# Fitting a nanobody to an Ophiocordyceps chromodomain protein

A tryptophan on a beta strand, with phenylalanines and acidic side chains nearby, marks the site on our target, a chromo domain-containing protein from Ophiocordyceps. The binder is a 113-residue nanobody.

Target sequence: MSATAVAPVSPVSDSQAMDEEFSSFSRFVNHRWAGTSIEIQVLWKDGDVTWEPEANLHADALDTLLGYWAGRGGRPSNPQAPDMYDIFAIRKHSRDRRRLMVEWVGYDPKEASWIRRAVIEDTAPQLVEEYWKRVSVCLKGT

Starting nanobody: EVQLVESGGGVVQPGGSLRLSCVASRIPGSPPVMAWYRQTPGNQRDWLATIRRGGSTKYADSVKGRFTVSRDNAKNTVYLQMNSLRPEDTALYYCRDGPHDYWGQGTLVTVSS

A model of the two together, with the target as the first chain:
Amino acid sequence: MSATAVAPVSPVSDSQAMDEEFSSFSRFVNHRWAGTSIEIQVLWKDGDVTWEPEANLHADALDTLLGYWAGRGGRPSNPQAPDMYDIFAIRKHSRDRRRLMVEWVGYDPKEASWIRRAVIEDTAPQLVEEYWKRVSVCLKGT
Amino acid sequence: EVQLVESGGGVVQPGGSLRLSCVASRIPGSPPVMAWYRQTPGNQRDWLATIRRGGSTKYADSVKGRFTVSRDNAKNTVYLQMNSLRPEDTALYYCRDGPHDYWGQGTLVTVSS
């Protein structure tokens, strides 16, 4: 017979902290259009269900998101703008600054593509503005 | 990649209050889950509270009723309101991006008479 633990369960922490089910997704269940963006219906491990913006899941659960779309035969086209895709991030620019490398929401980062800057300035001007702001801060020597 | 910066720590008397902030430097979106932890010297980090993007919360029993976590998704900021502080609440307080193992450097809270 071994003695019980010398210290009780974590003497400086609370004994209740089993929050894994609260903090983890179980699976992606469904999706819907919210204007020009997609929301994903997410089942949490504790049984709760929420609608989460696809871009957030692209940032935080990319493999699960890509798996979800693969299981459904691919990410759907926007019925109101079938050739329009959501920009996740502008990753870099060409040497002449006329093209931007764009990562797309709901697609593998390997599928990022070079897009003419003027096209993105027309469709997502604030994202382009924020990109050049980041480039400017980087150049100041941080 | 995510950078987390905690602030708002300081020295306070027992029974006092402090409000901690954690700013998450994320280019797109809001983290689905953010959590607060604390650590005393020589001990493991203890979980205190978790908050989902939509506002749902869960607390450790030791702080339930005294601490309140909240968030401002537009600012990518999570707050910890700490009331009725006790000397045993003295610790280095950290925020964590729950889907990732990203931690801040911590903000020190000292509760002393």

Every structure and outcome here is computed, and none has been confirmed by experiment. Numbering runs sequentially along each chain, without an antibody scheme. Each round is compared with the parent sequence, the best design so far.

## Round 1: Gly29Ser and Arg52Gln

Relative to the parent sequence, Gly29Ser with Arg52Gln is predicted to strongly disfavor complex formation. In the parent, CDR1's Gly29 only grazes target Asn56. CDR2's Arg52 does much more: it lies against target Phe22 and Trp44, hydrogen-bonds to the Phe22 backbone, and forms salt bridges with target Asp46 and Asp48.

Glutamine is shorter and neutral, so I suspect the missing arginine. However, the variant cannot be placed reliably, and neither mutation is tested alone. The parent stays.

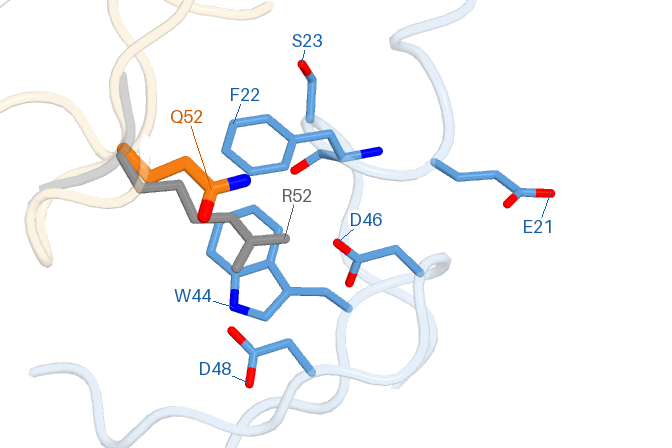
Arg52Gln overlaid on the parent pose, with the old side chain gray, the new one orange, and target residues including Phe22, Trp44, Asp46 and Asp48 blue. Each close-up shows one of several predicted models, with close polar atoms joined by dashes; the description keeps to bonds found in a majority of the models.

## Round 2: Val33Tyr and Ser56Tyr

The Val33Tyr, Ser56Tyr variant loses much of its predicted affinity and is dropped. In the parent, CDR1's Val33 nestles against target Ser23 and Trp44, and CDR2's Ser56 against target Phe22. Tyrosine may be too bulky for either spot, but no dependable model emerges to show it.

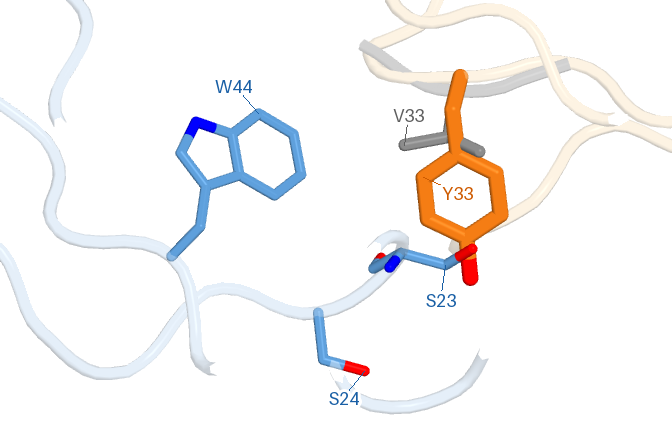
Val33Tyr overlaid on the parent pose, beside target Ser23, Ser24 and Trp44.

## Round 3: Ile27Met and Gly98Pro

With Ile27Met and Gly98Pro, the binder is expected to bind far more tightly. CDR1's Ile27 touches target Arg134, whereas methionine finds no lasting partner. In CDR3, the unengaged Gly98 becomes a proline resting on target Met18, and binder His100 gains a hydrogen bond to the backbone of target Ala59.

Proline plausibly stiffens the loop in a useful shape, though the two effects cannot be separated. Both mutations enter the parent sequence.

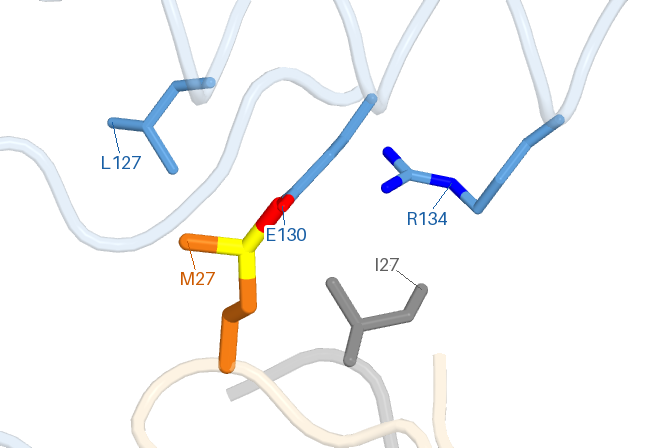
Ile27Met with target Leu127, Glu130 and Arg134.

## Round 4: Gly29Arg and Ser56Asp

For Gly29Arg with Ser56Asp, the call is that predicted binding is sharply down. The parent's Gly29 skims target Asn56 and its Ser56 meets target Phe22, while the variant has no trustworthy placement. Arginine might crowd CDR1, or aspartate might sit poorly by an aromatic ring on an acidic surface. Neither is kept.

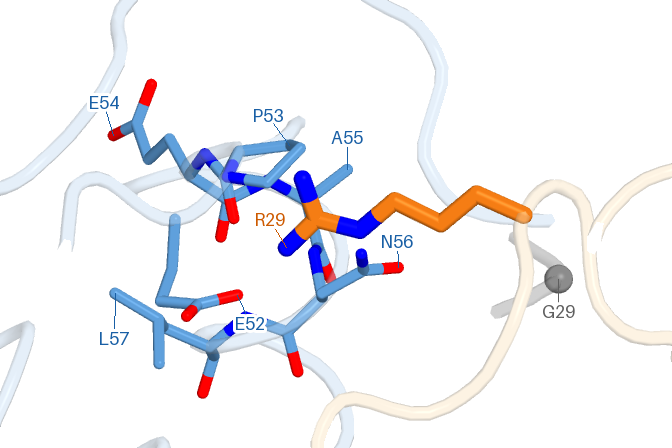
Gly29Arg overlaid on the parent pose, along target Glu52 through Leu57.

## Round 5: Gly29His

For the Gly29His variant, the computed strength of binding shrinks. Histidine reaches target Asn56 and Ala59, improving on glycine's faint contact, but binder Pro28 comes away from target Ala55 and Phe88. The new packing apparently fails to repay that loss, and glycine stays.

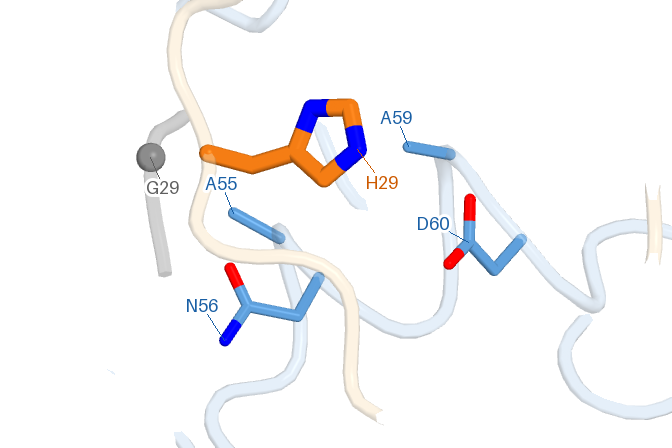
Gly29His among target Ala55, Asn56, Ala59 and Asp60.

## Round 6: Gly29Asp, Ser30Leu and His100Asn

Together, Gly29Asp, Ser30Leu and His100Asn are predicted to heavily disfavor complex formation. In the parent, Gly29 lies near target Asn56, and the backbone of Ser30 hydrogen-bonds to that residue. Binder His100 hydrogen-bonds to target Asp60 and the Ala59 backbone.

The mutations could disturb both loops' hold on this helix, but the variant's geometry is too uncertain to assign blame. All are discarded.

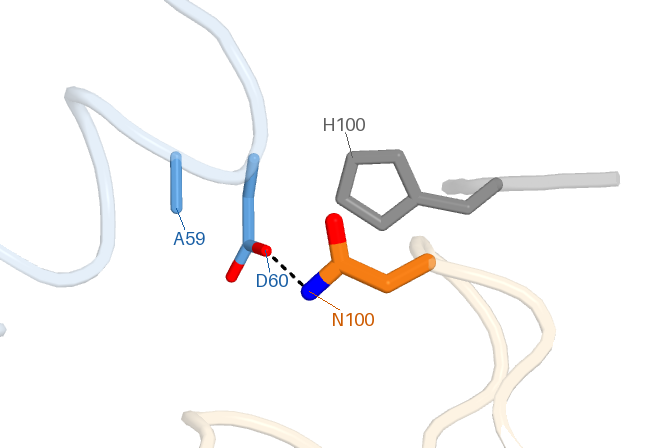
His100Asn beside target Ala59 and Asp60.

## Round 7: Arg26Ser, Arg52Leu and Asp97Ser

The Arg26Ser, Arg52Leu, Asp97Ser variant suffers a large loss of predicted affinity and yields no reliable pose. CDR1's Arg26 has no stable partner in this parent, and removing CDR3's Asp97 should, if anything, ease repulsion from target Asp60. Suspicion therefore falls on Leu52, which cannot form salt bridges with target Asp46 and Asp48. The parent stands.

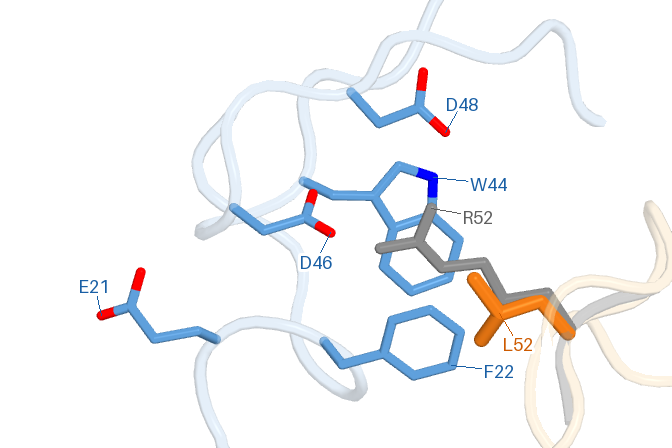
Arg52Leu overlaid on the parent pose, near target Phe22, Trp44, Asp46 and Asp48.

## Round 8: Val33Tyr and Pro98Ile

For Val33Tyr with Pro98Ile, the modelled interface binds far worse, and the pair is dropped. The parent's Val33 fits against target Ser23 and Trp44, and its Pro98 against target Met18. The variant's contacts are unclear. A second setback with Tyr33 suggests limited room there, although losing proline's rigidity could also matter.

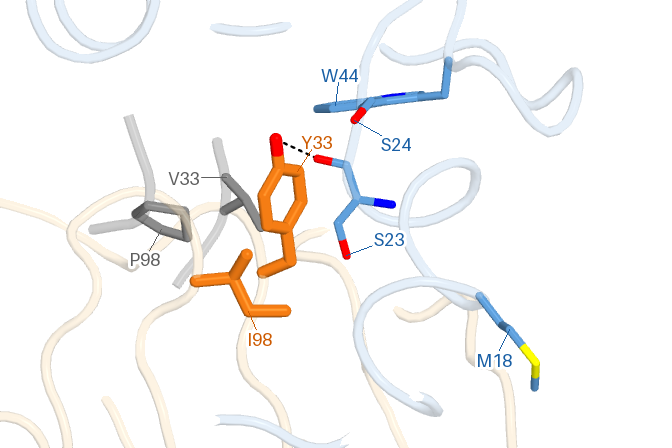
Val33Tyr and Pro98Ile with target Met18, Ser23, Ser24 and Trp44.

## Round 9: Met27Ile, Arg52Gln and Pro99Ile

With Met27Ile, Arg52Gln and Pro99Ile, the binder is expected to bind much less tightly. Met27 has no steady contact to lose, CDR3's Pro99 leans on target Asp60, and Arg52 still holds its aromatic and acidic partners. No convincing complex forms in the model. Losing the arginine is again my likeliest explanation, and nothing carries forward.

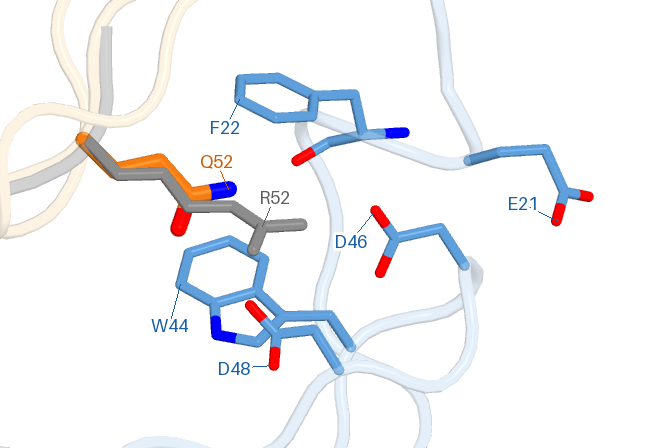
Arg52Gln overlaid on the parent pose, facing target Phe22, Trp44, Asp46 and Asp48.

## Round 10: Pro31Arg

The prediction for Pro31Arg is that binding is far down. This CDR1 proline only brushes target Asp60, whereas arginine forms a salt bridge with it. Meanwhile, binder Pro32 loses contact with target Phe25. An added ion pair may be worth less than the loop shape proline imposes, and Pro31 remains.

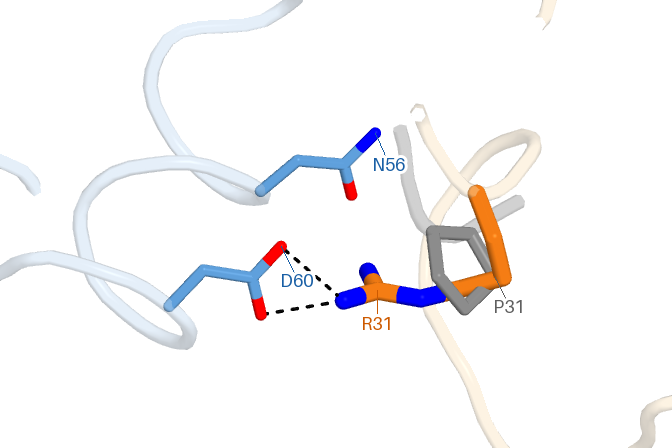
Pro31Arg with target Asn56 and Asp60.

## Round 11: Pro32Leu

For the Pro32Leu variant, the predicted strength of binding grows. Proline contacts target Phe25, Glu52 and Asn56. Leucine keeps Glu52, reaches Leu57 and Asp60, and hydrogen-bonds to Asp60 through its backbone. Its longer side chain and free backbone NH may both help.

The pose also shifts. Framework Tyr37 meets target Gln16 and hydrogen-bonds to target Asp19, while binder Pro28, Asp46 and Trp47 lose packing with target Ala55, Ser15 and Ala17, respectively. Leu32 joins the parent sequence.

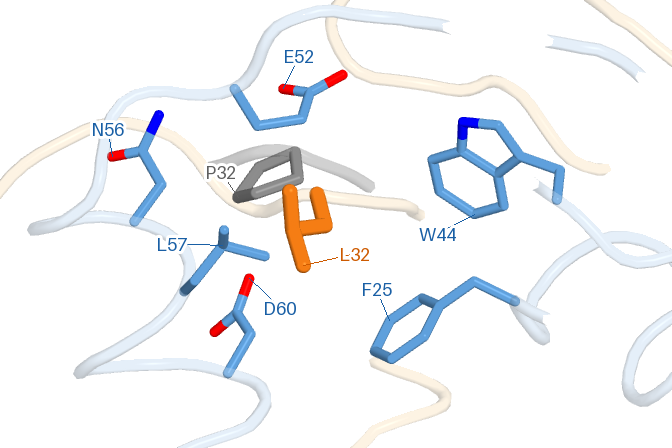
Pro32Leu among target Phe25, Trp44, Glu52, Asn56, Leu57 and Asp60.

## Round 12: Gly29Tyr and Asp101Ser

Relative to the parent sequence, Gly29Tyr with Asp101Ser is predicted to disfavor complex formation. Where glycine hardly engages, tyrosine covers target Ala55, Asn56 and Phe88 and hydrogen-bonds to the Ile87 backbone. CDR3 position 101 has no persistent contact either way.

The binder moves, gaining contacts with target Ala17, Asp19 and Phe22, but its Tyr37 leaves target Gln16 and Asp19, and its Pro28 leaves target Phe88. This mixed exchange does not clearly explain the decline. The pair is set aside.

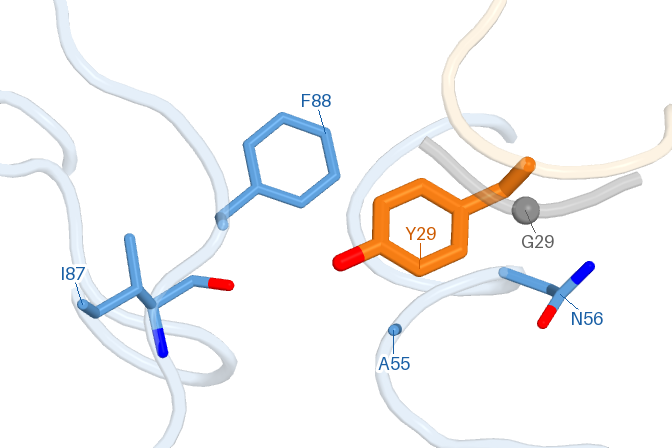
Gly29Tyr with target Ala55, Asn56, Ile87 and Phe88.

## Round 13: Gly29Tyr, Thr57Val and Pro99Met

The Gly29Tyr, Thr57Val, Pro99Met variant gains predicted affinity and becomes the parent sequence. Tyr29 again covers target Ala55, Asn56 and Phe88 as binder Pro28 loses Phe88. CDR2 position 57 only skims target Phe22 before and after. Met99 retains proline's contact with target Asp60 and extends to Phe25 and Trp44, while binder Pro98 picks up target Asp19.

Flexible, sulfur-bearing methionine suits aromatic rings, making it an attractive explanation, but no variant isolates it.

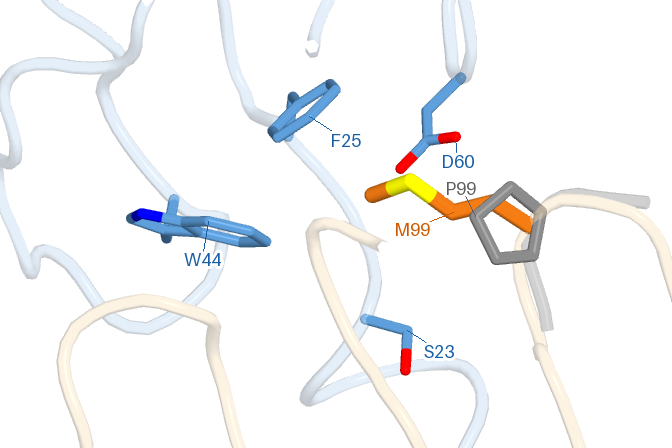
Pro99Met with target Ser23, Phe25, Trp44 and Asp60.

## Round 14: Leu32Ile, Arg52Gln and Arg53Ser

For Leu32Ile, Arg52Gln and Arg53Ser, the modelled interface binds far worse, with no credible pose. The parent's Leu32 fits among target Phe25, Leu57 and their neighbors. Beside Arg52, its Arg53 forms a salt bridge with target Glu52, hydrogen-bonds to the Trp51 backbone and rests on Pro53. Removing both positive charges probably costs heavily, and isoleucine's branching may add strain. The parent is retained.

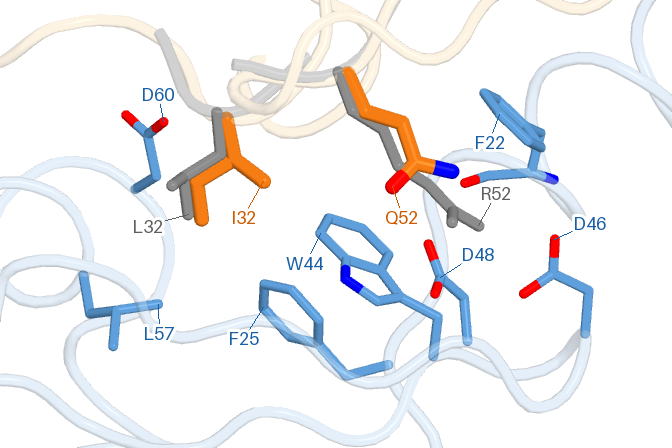
Arg52Gln and Leu32Ile overlaid on the parent pose, with target residues including Phe25, Trp44, Asp46, Asp48 and Leu57.

## Round 15: Ser30Pro

With Ser30Pro, the binder is expected to bind about as tightly. The backbone hydrogen bond to target Asn56 survives, suggesting that serine's side chain matters little. Framework Gln44 loses packing with target Pro11 and Ser13, and framework Arg45 loses a backbone hydrogen bond to Pro11, at no evident net cost. Serine stays.

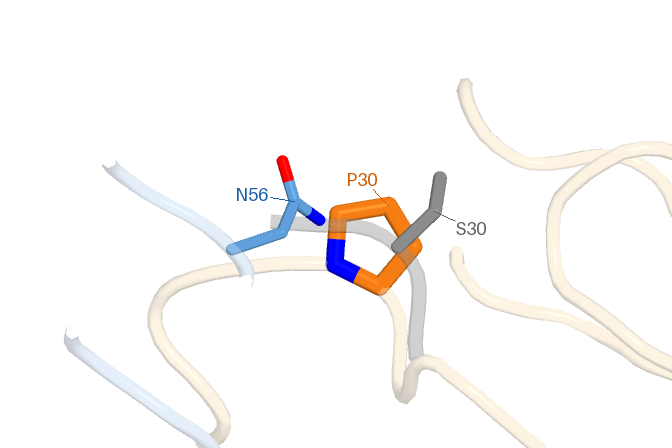
Ser30Pro beside target Asn56.

## The resulting design

The best design comes from round 13 and carries Ile27Met, Gly29Tyr, Pro32Leu, Thr57Val, Gly98Pro and Pro99Met. It is predicted to bind far better than the start, with a confidently modelled interface.

Final sequence: EVQLVESGGGVVQPGGSLRLSCVASRMPYSPLVMAWYRQTPGNQRDWLATIRRGGSVKYADSVKGRFTVSRDNAKNTVYLQMNSLRPEDTALYYCRDPMHDYWGQGTLVTVSS

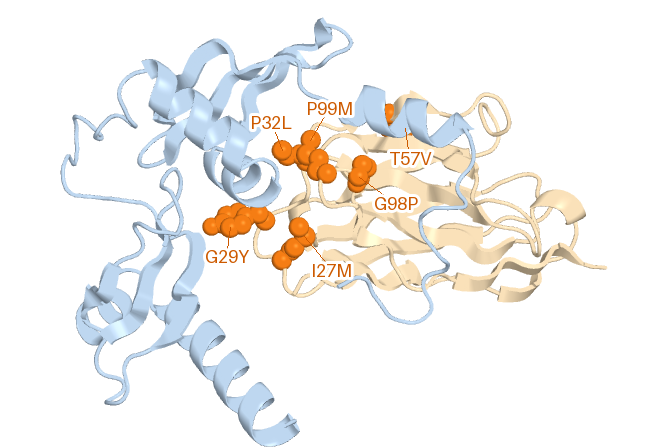
The final complex, with the target pale blue, the binder pale orange, and side chains that differ from the start as orange spheres.

## What this target wants

The predictions favor positive charge in CDR2, with Arg52 facing target Asp46 and Asp48, and Arg53 facing target Glu52. Every variant lacking Arg52 fares far worse, though each carries other mutations.

Around target Phe25 and Trp44, they favor nonpolar, nonaromatic side chains: leucine at binder position 32, compact valine at 33 and methionine at 99, next to proline at 98. Only leucine's benefit is shown alone. In the final model, the binder's Ser30 backbone and His100 hold the target helix from Asn56 to Asp60, while framework Tyr37 and Gln44 through Trp47 engage the target's N-terminal stretch.

The predictions argue against replacing Pro31 with arginine or Gly29 with histidine and, less directly, against tyrosine at 33 and tyrosine or aspartate at 56. Tyr29 appears in both a gain and a loss, so judge any added contact together with what changes around it.